# Editing a minibinder against an ASCH domain-containing protein

The target is an ASCH domain-containing protein from Bacteroidaceae.

Target sequence: MKAISIKQPWASLIAHGIKDIENRTWKCPQKYIGQKILIHASKVRTKDYFIPKRLFINSKICSILESKELPEGAIIGSVVIADCVLNHPSVWAEKGCWNWVLKDAVLFDKPIMNVKGKLSFWEYEL

Starting binder: NKNEIKTLTLRHKFISDGKEYSLDVTAFIRKLSDDPDSDDFSRLLFVAIPITPDGIYDDNADLTEAKKEIKKIVKEQAKILFQ

Modelled complex:
Amino acid sequence: MKAISIKQPWASLIAHGIKDIENRTWKCPQKYIGQKILIHASKVRTKDYFIPKRLFINSKICSILESKELPEGAIIGSVVIADCVLNHPSVWAEKGCWNWVLKDAVLFDKPIMNVKGKLSFWEYEL
Amino acid sequence: NKNEIKTLTLRHKFISDGKEYSLDVTAFIRKLSDDPDSDDFSRLLFVAIPITPDGIYDDNADLTEAKKEIKKIVKEQAKILFQ
Repeated sequence: MKAISIKQPWASLIAHGIKDIENRTWKCPQKYIGQKILIHASKVRTKDYFIPKRLFINSKICSILESKELPEGAIIGSVVIADCVLNHPSVWAEKGCWNWVLKDAVLFDKPIMNVKGKLSFWEYEL
Repeated sequence: NKNEIKTLTLRHKFISDGKEYSLDVTAFIRKLSDDPDSDDFSRLLFVAIPITPDGIYDDNADLTEAKKEIKKIVKEQAKILFQ
């Protein structure tokens, strides 16, 4: 099954169904549109990041962003890539890059720990 | 202490597309090491909202340069806050 590596806390926000966009400098290949992929939380956590204030007042988002125990180096869930567009209206969409539209996110009850990530799409056998 | 969190609030004025904005920022500063000169000294979460002179929230403001300046200010303050 195909996987993609995403830095925390974004990987967890996606797996919880809160963040509906993955921002990439490259277009999602058409063959992956409509496909379920695994969410790999990379070992590299985002160092410094900005959140719009209106999103931070959501208590669930706040608890994820401040958590000391977000899984890293792990398969944490799955998501469907629904589309790949520019200038998506989602508050999570960054300008100047491709916005991969996500749906049907699933957070696994137990993460698959100690999984080394790879660039782009890569194969992982459940 | 490692993983200690301190909070800083600030208001930063900037110009975007010919308009003057105020950016209200809350920074959550997590200490990651004991070396204030290390690239790994801290991790910063910025919670921000751009406000027009009329007091209207405008999430469409271009924050590119404002983000750089705010990060610089807060990284300098983080060294002081954890002394």

All structures and binding changes described here are computational predictions, and none has been confirmed by measurement.

## R30L

The predicted verdict on R30L is an impaired binder. In the binder's second strand, R30 hydrogen-bonds to the backbone of target E66, despite lying near the positive target K68. A leucine side chain cannot make that bond, which may explain the loss, although the variant cannot be placed reliably. The starting design remains the baseline.

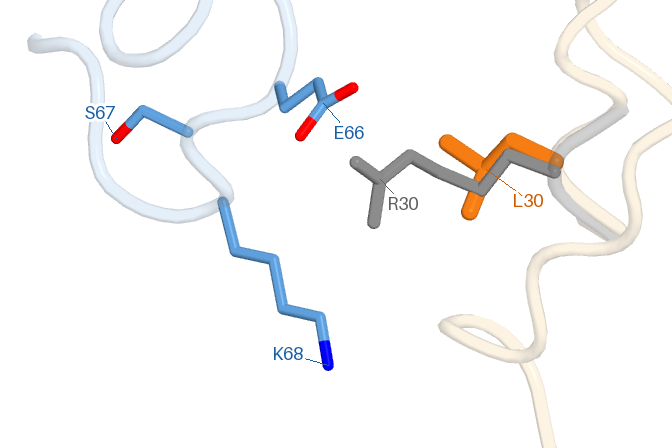
R30L is laid onto the earlier pose, with the old side chain gray, the new one orange and target E66, S67 and K68 blue. These views use one predicted model apiece and draw its polar contacts as dashes; some don't hold up in repeat predictions, and the text doesn't count them.

## I70V

Introducing I70V is predicted to raise binding. Both side chains rest against target F50 from the binder's first helix, and binder R30 gains contact with target K68. The smaller valine may let the helix settle more comfortably against the ring. I70V joins the baseline.

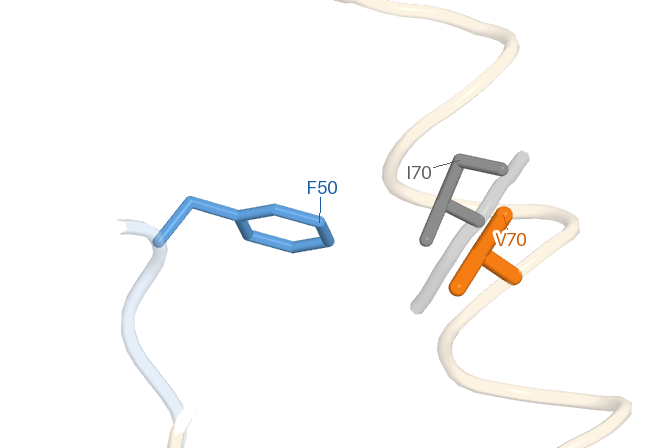
I70V is shown beside target F50.

## R43N

When introduced into the baseline, R43N impairs predicted binding. Binder loop residue R43 lies against target R45 and K47. Asparagine removes the like-charge pairing with R45 but may be too short to keep the packing; its pose is uncertain. The edit is dropped.

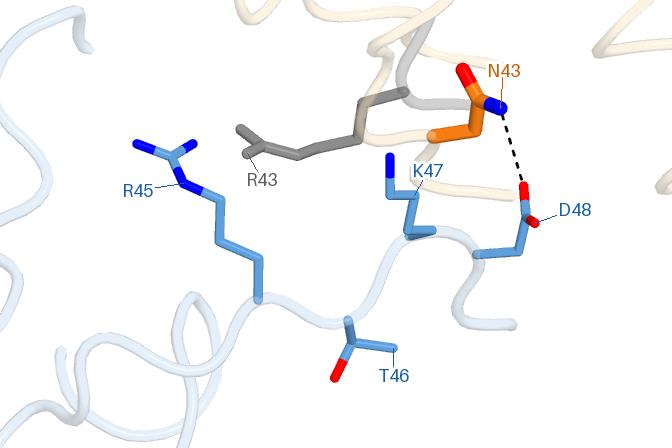
R43N is shown with target R45, T46, K47 and D48.

## R43M/F46L

R43M/F46L is computed to be roughly neutral. The pose shifts, and M43 takes on the role of binder L44, making backbone hydrogen bonds with target K47 and Y49 and contacting D48. In the binder's third strand, F46 pairs with target Y49 and I51 and covers F50, whereas L46 meets I51, K53 and F56. Gains and losses appear to cancel, and neither edit is kept.

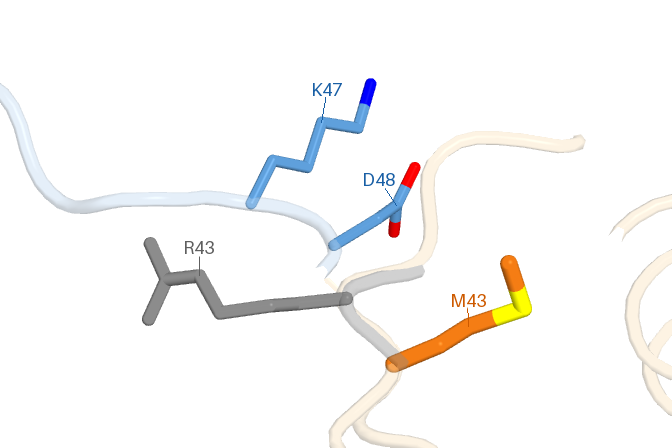
R43M is shown near target K47 and D48, with the old binder laid onto the new pose.

## R43H

For R43H, the prediction is a weaker binder. H43 also pairs with the backbone of target K47 and Y49 in a shifted pose, and hydrogen-bonds to D48. Binder R30, however, loses target E66 and K68 and ends up near the positive R45, which may outweigh the new contacts. The baseline keeps R43.

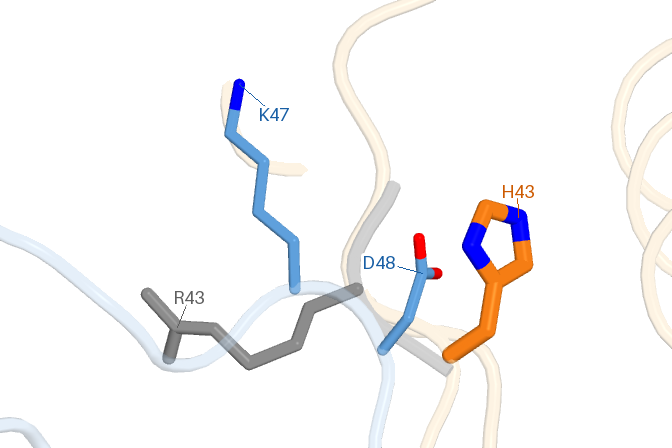
R43H is shown near target K47 and D48, with the old binder overlaid on the new pose.

## V47Y

Introducing V47Y is expected to lower binding sharply. From the binder's third strand, V47 nestles against target K53 and F56. No dependable pose emerges for tyrosine, so the cause is unclear, though the ring may be hard to fit among its present neighbours. The edit is dropped.

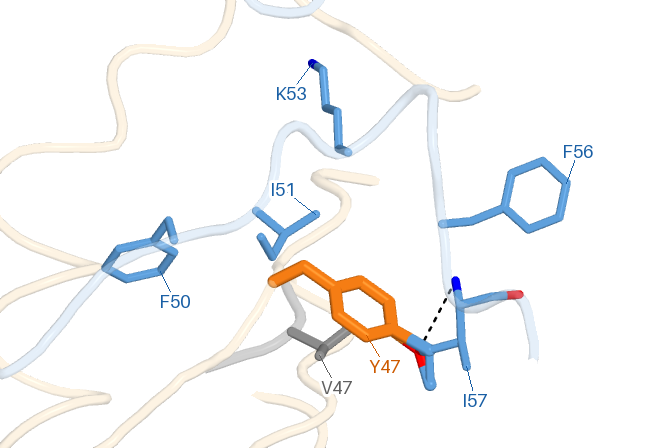
V47Y is shown with target F50, I51, K53, F56 and I57.

## K67M

Placed in the baseline, K67M greatly impairs modelled binding. Binder K67, in the first helix, lies against target F50. Lysine can offer an aromatic ring both a hydrocarbon chain and a positive charge, so losing the charge may matter, but the variant's placement is too uncertain to tell. K67 stays.

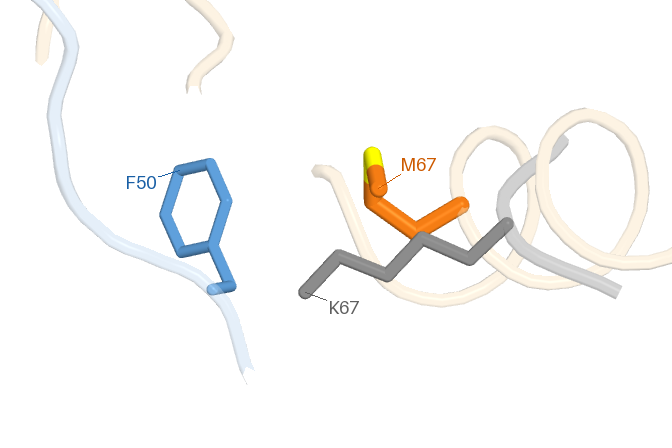
K67M is shown beside target F50.

## K75D

The computed verdict on K75D is detrimental. Further along that helix, K75 forms a salt bridge with target D48 while sitting near target K47. Aspartate could attract K47, but would replace the bridge with repulsion. That cost plausibly dominates, though there is no reliable pose to check. The edit is dropped.

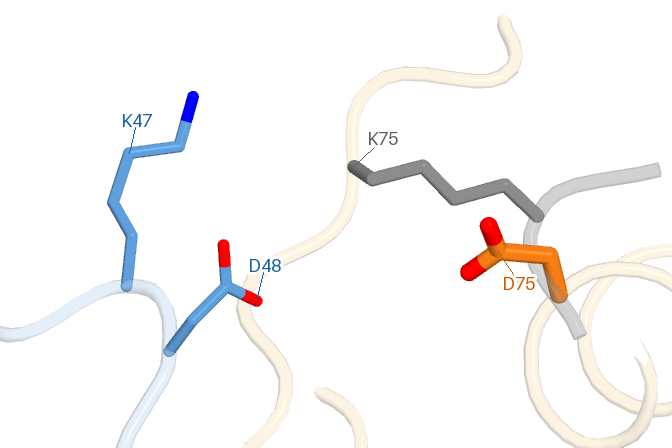
K75D is shown with target K47 and D48.

## D39Q

D39Q yields a poorer binder in the prediction. Either residue in this binder loop bonds to target K47 through its backbone, while binder R30 loses its packing against target K68. Removing a negative charge near K47 may hurt, but the contacts do not settle the cause. D39 stays.

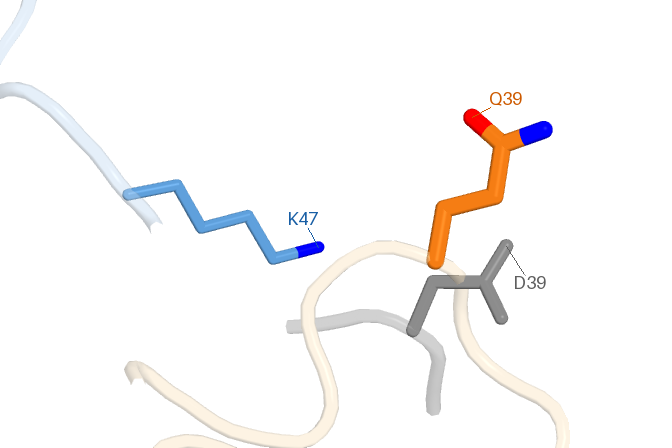
D39Q is shown beside target K47.

## V47Y/I49L

Introducing V47Y/I49L is predicted to leave binding about the same. Y47 keeps valine's partners, target K53 and F56, and also reaches I51, C62 and L65. L49 touches target K53 as isoleucine does. Binder D24 and T26 gain polar contacts with that lysine, while binder L45 loses target F56. Given the large penalty for V47Y alone, I49L appears to help accommodate the ring. Neither edit is kept.

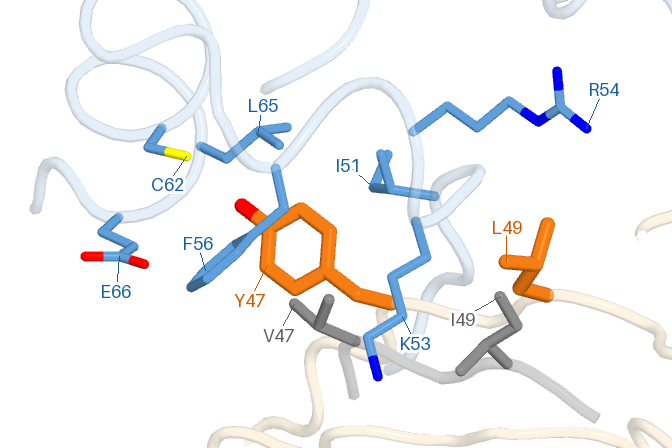
V47Y/I49L is shown with target residues including I51, K53, F56, C62 and L65.

## A48H

When added to the baseline, A48H improves predicted binding. Alanine at this third-strand position contributes backbone hydrogen bonds with target I51 and K53. Histidine keeps them and lays its ring against target F50, I51 and P52, probably covering nonpolar surface that a methyl group cannot reach. A48H is carried forward with I70V.

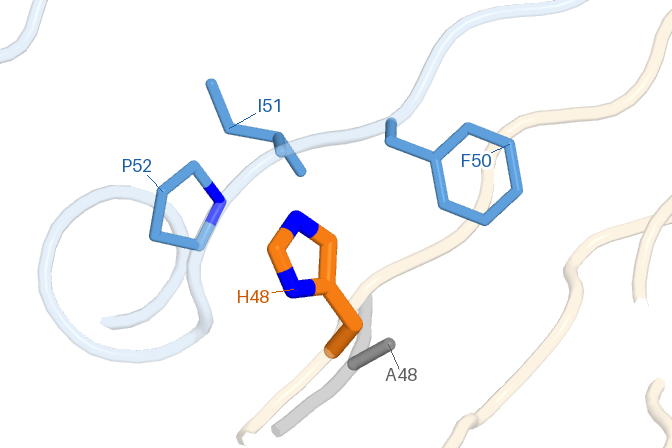
A48H is shown with target F50, I51 and P52.

## L45F

L45F is computed to be detrimental. On the same binder strand, L45 fits among target Y49, I51 and F56. Phenylalanine keeps both aromatic partners but exchanges I51 for target E66, suggesting that leucine better matches the shape of this hydrophobic patch. The edit is dropped.

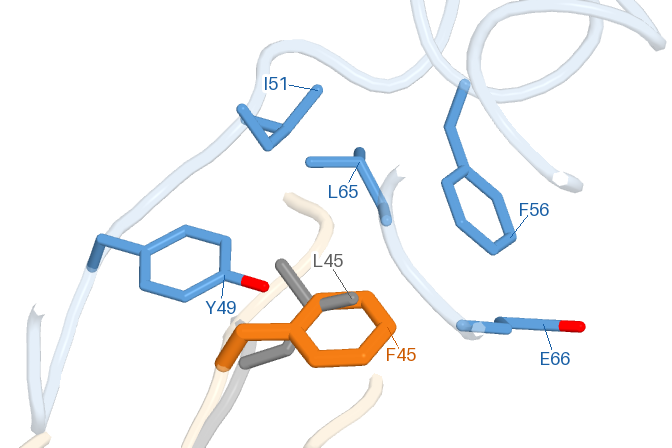
L45F is shown with target Y49, I51, F56, L65 and E66.

## S42N/H48Y

The predicted verdict on S42N/H48Y is an improved binder. Binder loop position 42 only grazes target K47 and D48, before and after. Y48 retains histidine's backbone bonds and its packing with target F50, I51 and P52. The larger ring may cover them better, but neither edit is tested alone, so credit cannot be assigned. Both join the baseline.

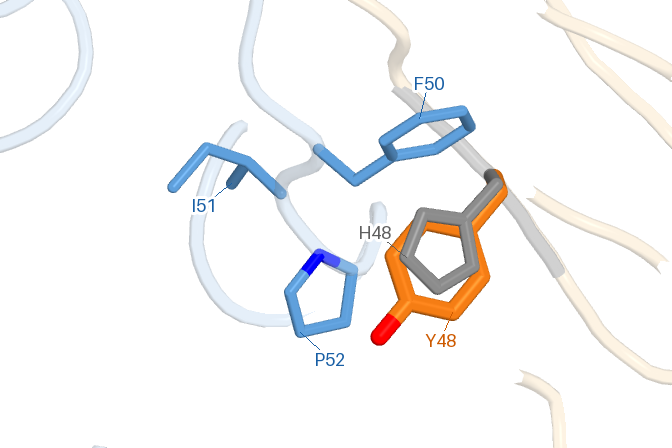
H48Y is shown with target F50, I51 and P52.

## L44M

Introducing L44M is expected to leave binding essentially intact. Both third-strand residues bond through their backbone to target K47, D48 and Y49 and lean against D48. A role that depends mostly on the main chain may explain the tolerance. The baseline keeps L44.

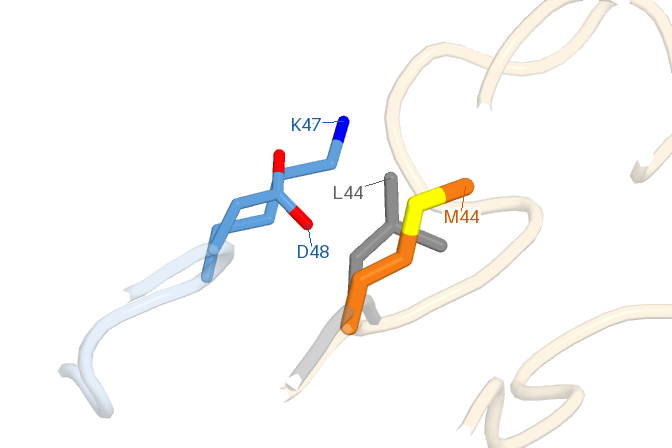
L44M is shown with target K47 and D48.

## F28Y/Y48I

In this baseline, F28Y/Y48I weakens modelled binding. Position 28, in the binder's second strand, touches target F56 with either ring. I48 keeps the backbone bonds and target F50, but loses tyrosine's packing with target I51 and P52. Reduced coverage is a plausible cause, although the new hydroxyl at 28 could also contribute. Both edits are dropped.

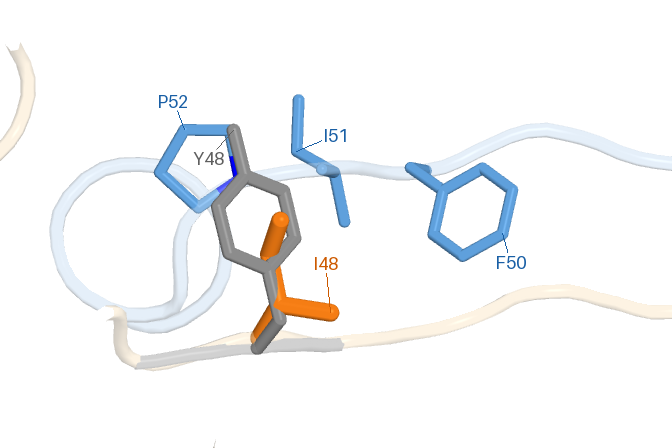
Y48I is shown with target F50, I51 and P52.

## Y48F

The computed verdict on Y48F is beneficial. Only a hydroxyl is removed, yet the strand pairing slides by two residues. Binder Y48 pairs with target I51 and K53, whereas F48 pairs with Y49 and I51 and rests against Y49 and F50. Binder F46 now pairs with target K47 and Y49.

Elsewhere, binder L23 gains target F50, and binder L32 gains target R45 and K47. Binder R43 leaves the like-charged target R45, while binder D39 loses its bond to target K47. The benefit may come from this whole rearrangement, which sets a nonpolar ring beside aromatic partners. Y48F joins the baseline.

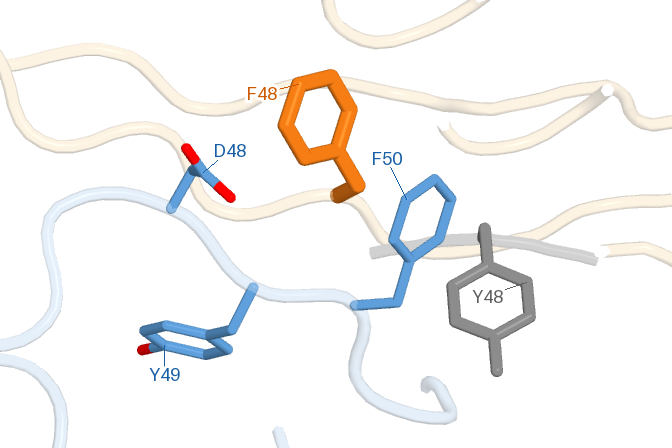
Y48F is shown near target D48, Y49 and F50, with the old binder laid onto the new pose.

## N3S/F46H

For N3S/F46H, the prediction is an impaired binder. Binder loop residue N3 only brushes target K68, and S3 has no consistent partner. H46 hydrogen-bonds to target D48 and touches F50, but its backbone pairing moves from target K47 and Y49 back to Y49 and I51. Binder L23 loses target F50, and binder R30 loses its salt bridge to target E66. Returning to the earlier alignment may explain the loss, though the edits are not tested separately. Neither is kept.

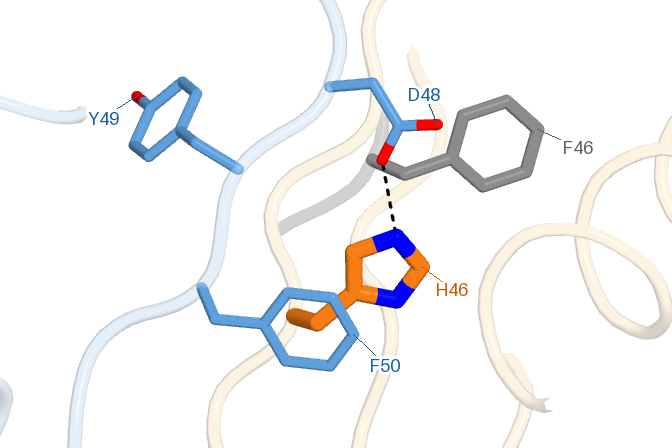
F46H is shown near target D48, Y49 and F50, with the old binder overlaid on the new pose.

## S42N/A48F/I70V

The best design overall carries S42N/A48F/I70V. It is predicted to bind far better than the start, and its interface is modelled with confidence.

Final binder: NKNEIKTLTLRHKFISDGKEYSLDVTAFIRKLSDDPDSDDFNRLLFVFIPITPDGIYDDNADLTEAKKEVKKIVKEQAKILFQ

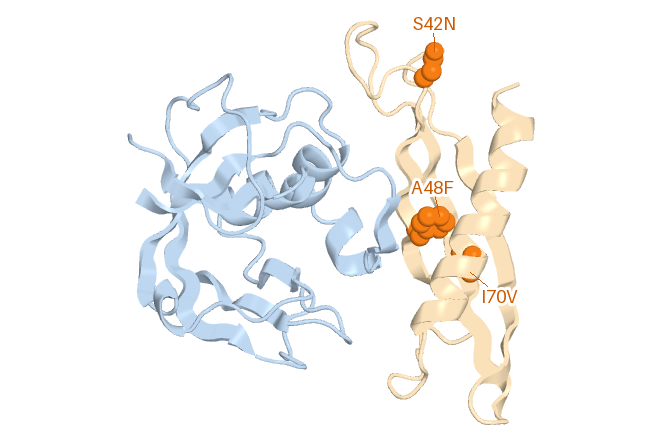
The final complex shows the target in pale blue, the binder in pale orange and the changed side chains as orange spheres.

The predictions favor a binder strand that pairs with the backbone of target K47, Y49 and I51, here through binder positions 46 and 48. They favor an aromatic ring at 48, with phenylalanine the best tried, alongside F46. Target F50 is surrounded by binder L23, V25, F48, a compact V70, and the long chains of K67 and K71, while aliphatic binder residues 47 and 49 cover target F56.

Around this core, the predictions favor long, positive binder side chains: K71 and K75 for target D48, R30 for target E66, and R43 for packing along target K47. They disfavor swapping out R30 or K75 just because a like charge is nearby, as well as methionine at 67, glutamine at 39, and asparagine or histidine at 43. Added rings do not help everywhere: L45F fares worse, and V47Y is tolerated only alongside I49L. Because small edits can shift the modelled strand pairing, each contact needs rechecking after a change.